# Antibody substitutions against a PepSY domain-containing protein

The target is a PepSY domain-containing protein from Comamonadaceae.

Target sequence: MKTLTASRLATAALLALGACSSAFAHGKVECPEHPKAEWRPHTELQQKLEKEGWVVRRMEKTPTCYEVYAKDPQGKRIEAFFDPKTFERVEER

Starting Fv, numbered sequentially along each chain: VH: QVQLVQSGAEVKKPGASVKVSCKASGYSDNFQRINWVRQAPRQGLEWMGMIAFDFGKTRYAQKFKDRVTMTRDTSTSTVYMELSSLRSEDTAVYYCARVEYLDYYGDIREYWGQGTLVTVSS VL: DIVMTQTPLSLSVTPGQPASISCRSSESLLQGIGPNYLYWYLHKPGQPPQLLIYLVSNRYSGVPDRFSGSGSGTDFTLKISRVEAEDVGVYYCMQNTGFIGTFGGGTKVEIK

A model of the two together, with the target as the first chain:
């Protein structure tokens, strides 16, 4: 079981500067919730990132996010999460 | 060019743990996921979980989630699968498989280890 | 986890005759992003599994063109247009939507 103790969770919450990690049901990144009808097509996100110089390798959906595996413009491998309506990157804690 | 070499066969007693290693040779600049798959005698293939080599994230099959731990050592290009609380039903050949993702549309390259026999005898 | 159901459990095929294997998922694979992450494998005794088809219908490097895959959503098919002696083994479908993999139960193919 990879659950944090209360003291470790409190420490992790302090480091995260937010309750997002403690709010995760299963320790996953949560984006702002939007009705599925408001989700913009994933191909628009892929095109936006590629225009910005990313090379997208795989994209998945989580309950609240687009999850993206890509190389950034400098060639660094990135695992990143994006709001499916605004396309703003959501930091993983 | 990429080869996966697994650790040797193991014999364990019920209740013990086993830790199987899988070492990659050869360089790759692609995203890598290491999957663990087993086959017990007279049974089908069973996916156990995966580890994202670059980031250390894991996903486990529901059946194994409470007993399996996958880790990696980036300095030696090695991943490990540890299965605890062994039962006779865990007797199987355990495979690691490296999947490299080549593009957005899902093209891949896939490499398999030679397999590791784990025998759990009472 | 998504359950993959294969039929039939076994096939006994006269050499040169076609074979068809069906795989059904408990959930639509279209719920993921991009293509259906659906794969076909051949497993022969004493060897690691061999990838045949990726993303429903693409033949992996070195796979003969007598192998073809089709389907979408929940229903997928592997076809072998002319079964040869080297095709003997157990065939598996596999999906990994969301990086959570599951195999079908397998279909044993034998020559008669």
């Amino acid at each position: 079981m990879k659950t944090l103790t209360a003291s470790r969770l409190a420490t992790a919450a302090l480091l995260a500067l937010g309750a997002c990690s403690s709010a995760f049901a299963h320790g996953k990144v949560e984006c702002p919730e939007h009705p599925k009808a408001e989700w913009r097509p994933h191909t628009e996100l892929q095109q936006k990132l590629e225009k910005e110089g990313w090379v997208v390798r795989r994209m998945e959906k989580t309950p609240t996010c687009y999850e993206v595996y890509a190389k950034d413009p400098q060639g660094k491998r990135i695992e990143a999460f994006f709001d499916p309506k605004t396309f703003e990157r959501v930091e993983e804690r | 060019q990429v080869q996966l070499v697994q650790s040797g066969a193991e014999v364990k007693k019920p209740g013990a743990s086993v830790k199987v290693s899988c070492k990659a040779s050869g360089y790759s600049d692609n995203f890598q996921r290491i999957n663990w798959v087993r086959q017990a005698p007279r049974q089908g293939l069973e996916w156990m979980g995966m580890i994202a080599f670059d980031f250390g994230k894991t996903r486990y099959a529901q059946k194994f989630k409470d007993r399996v731990t996958m880790t990696r050592d980036t300095s030696t290009s090695t991943v490990y699968m540890e299965l605890s609380s062994l039962r006779s039903e865990d007797t199987a050949v355990y495979y690691c498989a490296r999947v490299e993702y080549l593009d957005y549309y899902g093209d891949i390259r896939e490499y398999w280890g030679q397999g590791t026999l784990v025998t759990v005898s009472s | 986890d998504i359950v993959m159901t294969q039929t039939p459990l076994s096939l006994s095929v006269t050499p040169g005759q076609p074979a068809s294997i069906s795989c059904r998922s408990s959930e639509s694979l279209l719920q993921g992003i991009g293509p259906n992450y659906l794969y076909w494998y051949l497993h022969k005794p004493g060897q690691p599994p061999q990838l045949l088809i990726y993303l429903v219908s693409n033949r992996y490097s070195g796979v003969p063109d007598r192998f073809s895959g089709s389907g979408s959503g929940t229903d997928f098919t592997l076809k072998i247009s002319r079964v040869e002696a080297e095709d003997v083994g157990v065939y598996y479908c596999m999906q990994n939507t969301g990086f959570i993999g599951t195999f079908g139960g397998g279909t044993k193919v034998e020559i008669k």

All structures and effects on binding described here are computed, not measured.

## Candidate 1: VH Y104E, VL Y37S

What happens when tyrosines in CDR-H3 and CDR-L1 become glutamate and serine?

Prediction: The candidate ranks worse, so the start remains the working design. VH Y104 hydrogen-bonds to target H42 and lies against Q46, V56 and M59, while VL Y37 rests on target R58. With both rings gone, the antibody cannot be placed reliably, leaving its new contacts unknown.

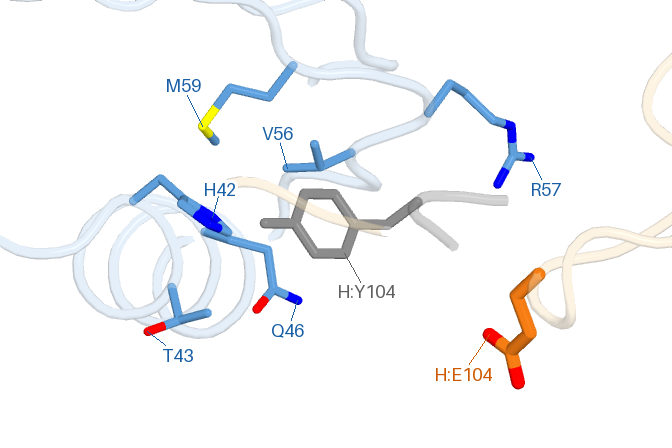
VH Y104E overlaid on the earlier pose, with the old side chain gray, the new one orange, and target residues including H42, Q46 and V56 blue. Here and below, any dashes link polar atoms that lie close in one sampled model; the text counts only contacts that most of the models share.

## Candidate 2: VH N30S, VH F55Y, VL I33S, VL N96G

How do three smaller side chains and an added hydroxyl fare?

Prediction: They make a poorer predicted binder, whose position is uncertain. In the working design, VL I33 nestles among target H42, M59, E60, K61 and Y66, and VL N96 hydrogen-bonds to target R58. Shrinking them plausibly sacrifices those interactions, though neither substitution is isolated.

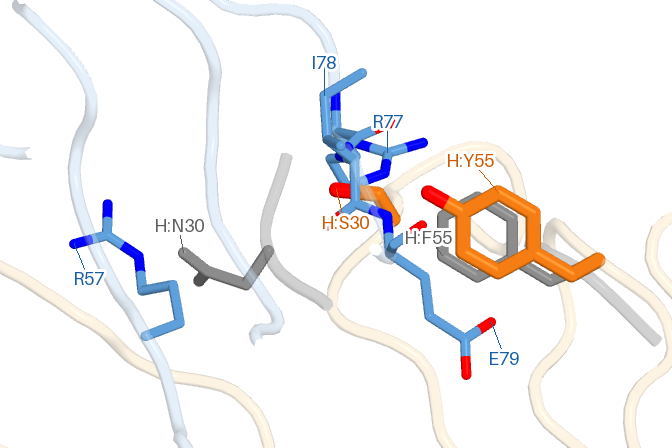
VH F55Y and N30S overlaid on the earlier pose, with target R57, R77, I78 and E79.

## Candidate 3: VH D54W, VL F99E

What if CDR-H2 loses an acid and CDR-L3 gains one?

Prediction: This pair ranks worse and yields no dependable complex. Tryptophan cannot reproduce the salt bridge from VH D54 to target R77. Glutamate would replace the VL F99 ring, which covers target R58, E60 and Y69, with a charge that E60 may repel.

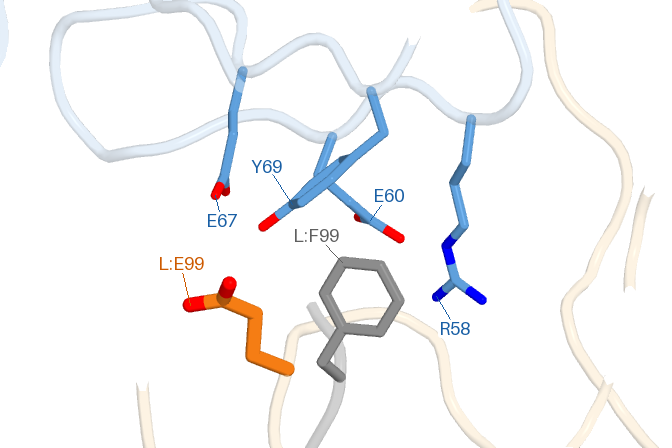
VL F99E overlaid on the earlier pose, with target R58, E60, E67 and Y69.

## Candidate 4: VH F31G, VH F55N, VH Y104L, VL N96L

What follows from removing a ring from each VH CDR and putting leucine in CDR-L3?

Prediction: The result is a poorer predicted binder with no trustworthy binding geometry. VH F31 and F55 ordinarily cover a patch including target Y69, R77 and I78. Losing that cover may matter, as may losing the side-chain hydrogen bonds of VH Y104 and VL N96.

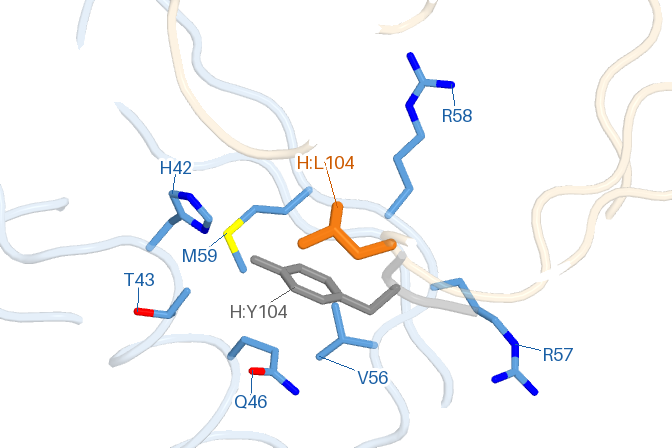
VH Y104L overlaid on the earlier pose, with target H42, Q46, V56 and M59.

## Candidate 5: VH N30W, VH F55Y, VL Y37W, VL G98S

What does enlarging four loop residues do?

Prediction: The ranking is about unchanged, and the start is retained. The antibody shifts, with VH W30 leaning on target R57 and VH Y55 keeping target I78 and E79 but leaving R77. VL W37 still meets target R58, and VL S98 hydrogen-bonds to target E60, as the glycine backbone does. Largely equivalent contacts may explain the tie.

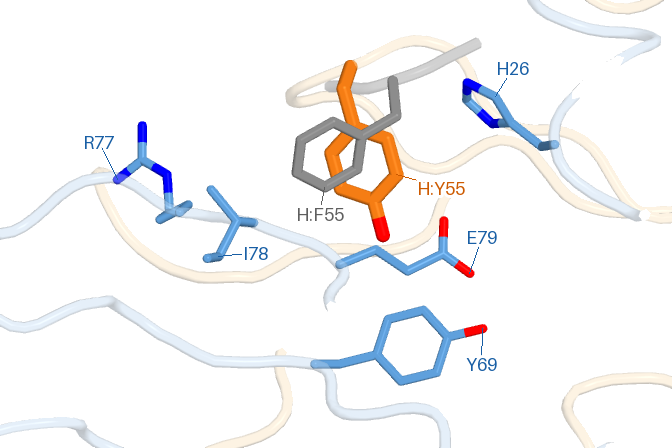
VH F55Y with target Y69, R77, I78 and E79.

## Candidate 6: VH K57R

Does it matter which positive residue occupies this CDR-H2 position?

Prediction: Arginine gives a better predicted binder, which becomes the working design. It keeps lysine's salt bridges to target E79 and E92, adds one to E67, contacts F81 and hydrogen-bonds to the G27 backbone. Its broad guanidinium group probably suits this acidic patch by engaging several partners at once.

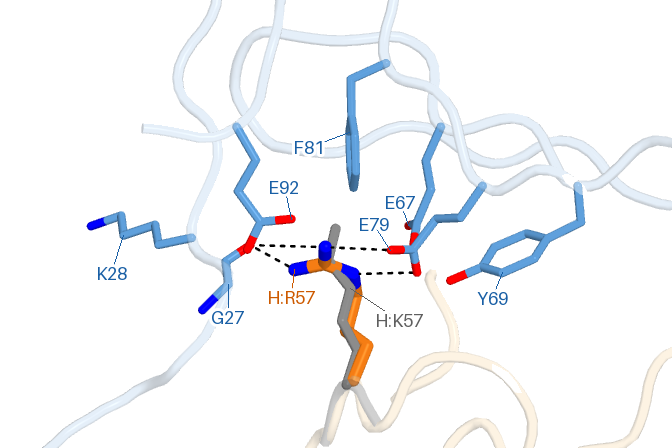
VH K57R, with the old binder overlaid on the new pose, beside target G27, E67, E79, F81 and E92.

## Candidate 7: VH D29T, VH Y101P, VH L102Y, VL I33L

How does a CDR-H3 proline fare alongside three other loop substitutions?

Prediction: The combination ranks worse. VH T29 loses the salt bridge to target K71, and VH P101 gives up target R58. VH Y102 only grazes the target, while VL L33 keeps isoleucine's partners. The antibody also shifts, and VH F31 leaves target R57, Y69 and A70, which may contribute.

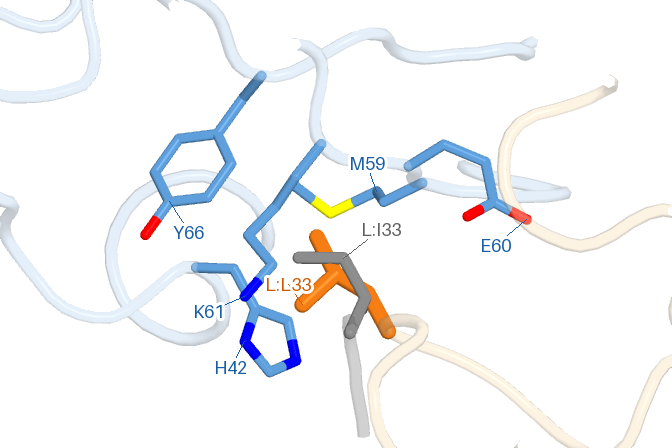
VL I33L with target H42, M59, E60, K61 and Y66.

## Candidate 8: VH R33F, VH D54E, VH L102E, VH Y104S

What if the VH loops become more negative and exchange a tyrosine for serine?

Prediction: This is a far better predicted binder, and all four substitutions carry forward. VH F33 stays against target Y69 without arginine's hydrogen bond, VH E54 keeps the bridge to target R77, and VH E102 merely brushes target R57. VH S104 trades tyrosine's contacts for a hydrogen bond to the target V56 backbone.

These contacts do not readily explain so large a gain. A more negative surface may suit target R57, R58 and R77, but no single substitution can be credited.

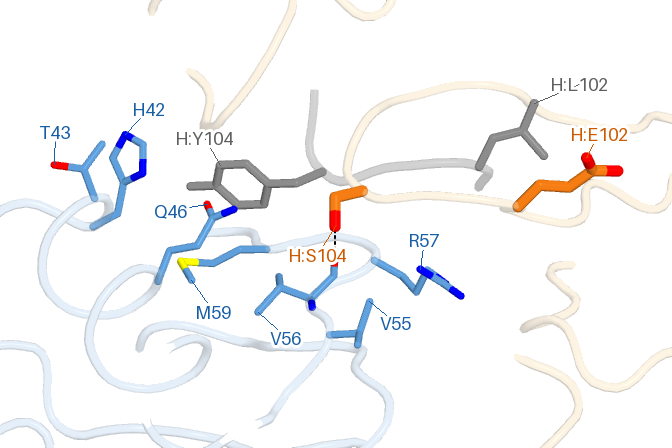
VH Y104S and L102E with target H42, Q46, V56 and R57.

## Candidate 9: VH R57K, VH Y105D, VL I33F, VL Y37R

How does restoring lysine combine with two new charges and a CDR-L1 phenylalanine?

Prediction: Together they rank worse. VH K57 barely reaches the acidic patch, and VH D105 in CDR-H3 loses tyrosine's hold on target Q46. VL F33 preserves the existing contacts. VL R37 bridges to target E60 but sits near target R58, where repulsion is possible.

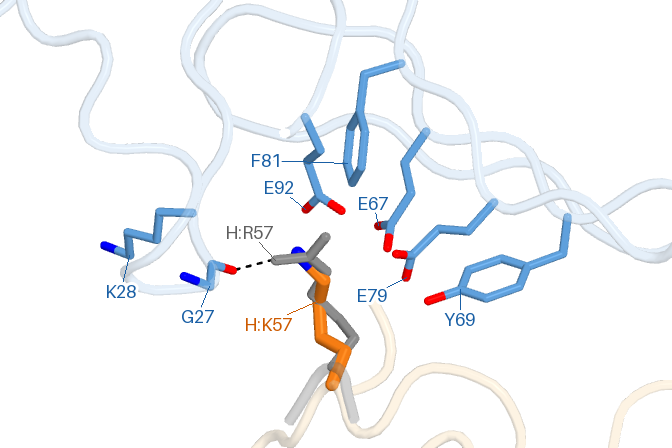
VH R57K with target G27, E67, E79, F81 and E92.

## Candidate 10: VH R57F

What does an aromatic ring do at this CDR-H2 position?

Prediction: Phenylalanine makes a far poorer predicted binder. It settles against target H26 and Y69, abandoning the E79 and E92 salt bridges, the G27 hydrogen bond and the F81 contact. Nonpolar packing apparently cannot replace that network.

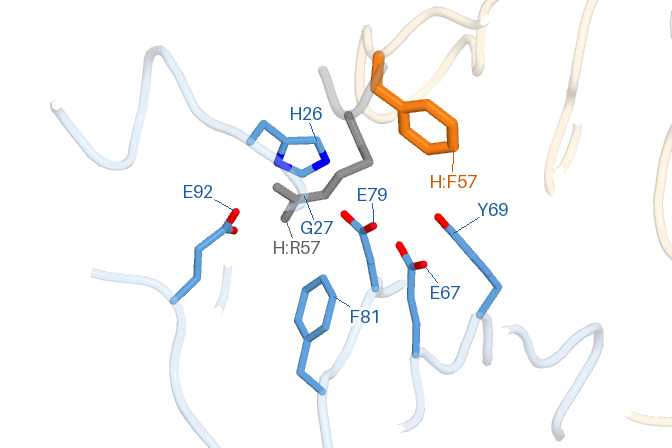
VH R57F with target H26, Y69, E79 and E92.

## Candidate 11: VH R57K

And what about lysine alone?

Prediction: It ranks far worse, so arginine stays. VH K57 bridges to target E67 and E79 but misses G27, F81 and E92. As in candidate 6, arginine's shape and hydrogen bonding seem to matter beyond its charge.

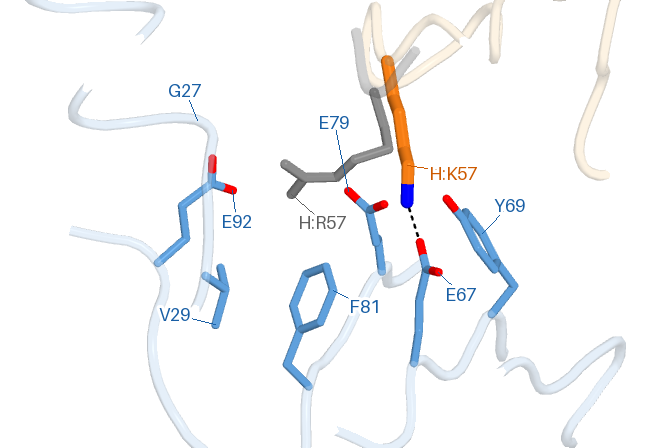
VH R57K with target G27, V29, E67, E79 and E92.

## Candidate 12: VH E54D, VH Y101L

What comes of shortening the CDR-H2 acid and placing leucine in CDR-H3?

Prediction: The pair ranks better and enters the working design. VH D54 retains the bridge to target R77. VH L101 lies against target R57, whereas tyrosine engages target R58, and nearby VH D103 gains a salt bridge to target R57. That fuller engagement may help, although the two substitutions' effects cannot be separated.

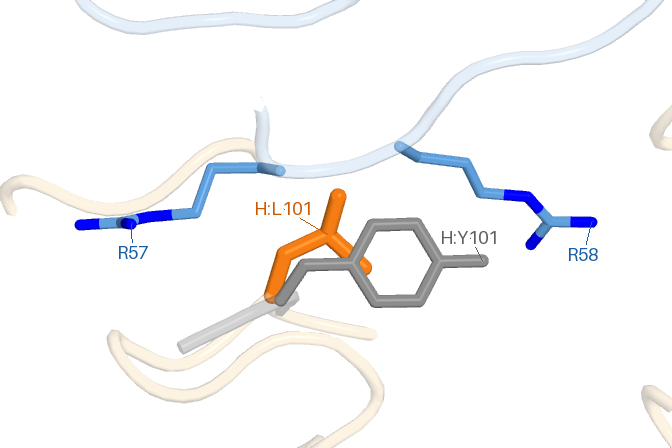
VH Y101L, with the old binder overlaid on the new pose, beside target R57 and R58.

## Candidate 13: VL Y37N, VL F99M

What if rings in CDR-L1 and CDR-L3 become asparagine and methionine?

Prediction: The candidate is a poorer predicted binder. VL N37 scarcely reaches target R58, and VL M99 keeps target R58, E60 and Y69 but loses E67. Flat rings probably offer this stretch a broader packing surface.

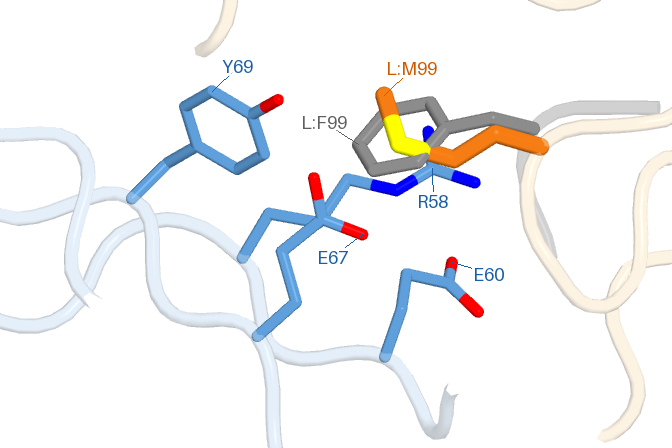
VL F99M with target R58, E60, E67 and Y69.

## Candidate 14: VH D29S, VH F55N

How do small, neutral polar residues fare in CDR-H1 and CDR-H2?

Prediction: They rank far worse. VH S29 keeps backbone hydrogen bonds to target K71 and R77 but loses both salt bridges. VH N55 exchanges packing across target Y69, R77, I78 and E79 for a hydrogen bond to E79. Either loss, or both, could be responsible.

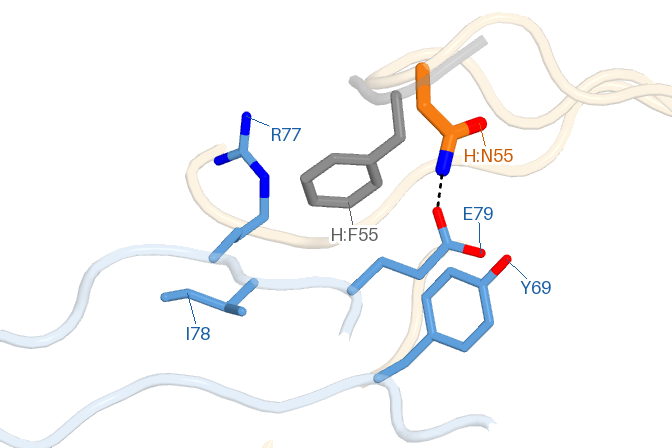
VH F55N with target Y69, R77, I78 and E79.

## Candidate 15: VL G98D

What happens when a CDR-L3 glycine becomes aspartate?

Prediction: A poorer predicted binder results, and glycine stays. The backbone hydrogen bond to target E60 survives, but the new carboxylate lies close to that glutamate, suggesting repulsion.

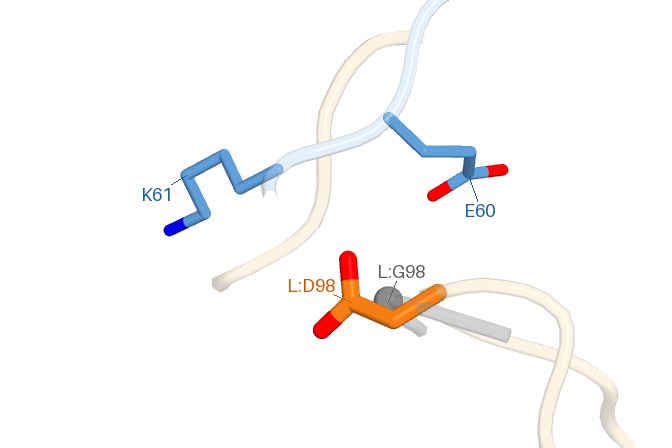
VL G98D with target E60 and K61.

## The resulting design

Candidate 12 is the best overall, ranking far better than the start with a confidently modelled interface. It carries VH R33F, K57R, Y101L, L102E and Y104S, with VL unchanged.

Final sequence: VH: QVQLVQSGAEVKKPGASVKVSCKASGYSDNFQFINWVRQAPRQGLEWMGMIAFDFGRTRYAQKFKDRVTMTRDTSTSTVYMELSSLRSEDTAVYYCARVELEDSYGDIREYWGQGTLVTVSS VL: DIVMTQTPLSLSVTPGQPASISCRSSESLLQGIGPNYLYWYLHKPGQPPQLLIYLVSNRYSGVPDRFSGSGSGTDFTLKISRVEAEDVGVYYCMQNTGFIGTFGGGTKVEIK

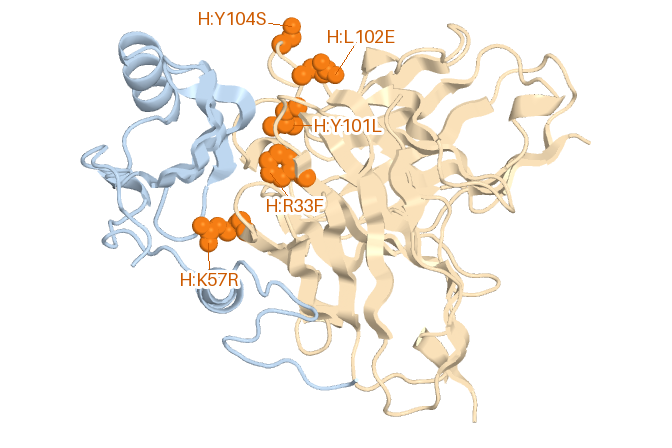
The whole final complex, with the target pale blue, the binder pale orange and side chains differing from the start as orange spheres.

## What this target wants

The predictions most clearly favor arginine at VH 57, reaching target E79, E92, F81 and the G27 backbone. They also favor designs with acids facing basic residues: VH D29 and D54 at target K71 and R77, and VH D103 at target R57.

Packing in the preferred design comes from aromatic VH F31, F33 and F55 around target Y69, from VH Y105, VL Y37 and VL F99 around target R58, and from hydrophobic VL I33 near target M59. VL N96 adds hydrogen bonds to target R58. Tyrosine appears dispensable at VH 101 and 104, though evidence for all these positions comes from combined substitutions.

The predictions disfavor lysine or phenylalanine at VH 57, aspartate at VL 98 beside target E60, and combinations that strip the rings from VH 31, VH 55, VL 37 or VL 99.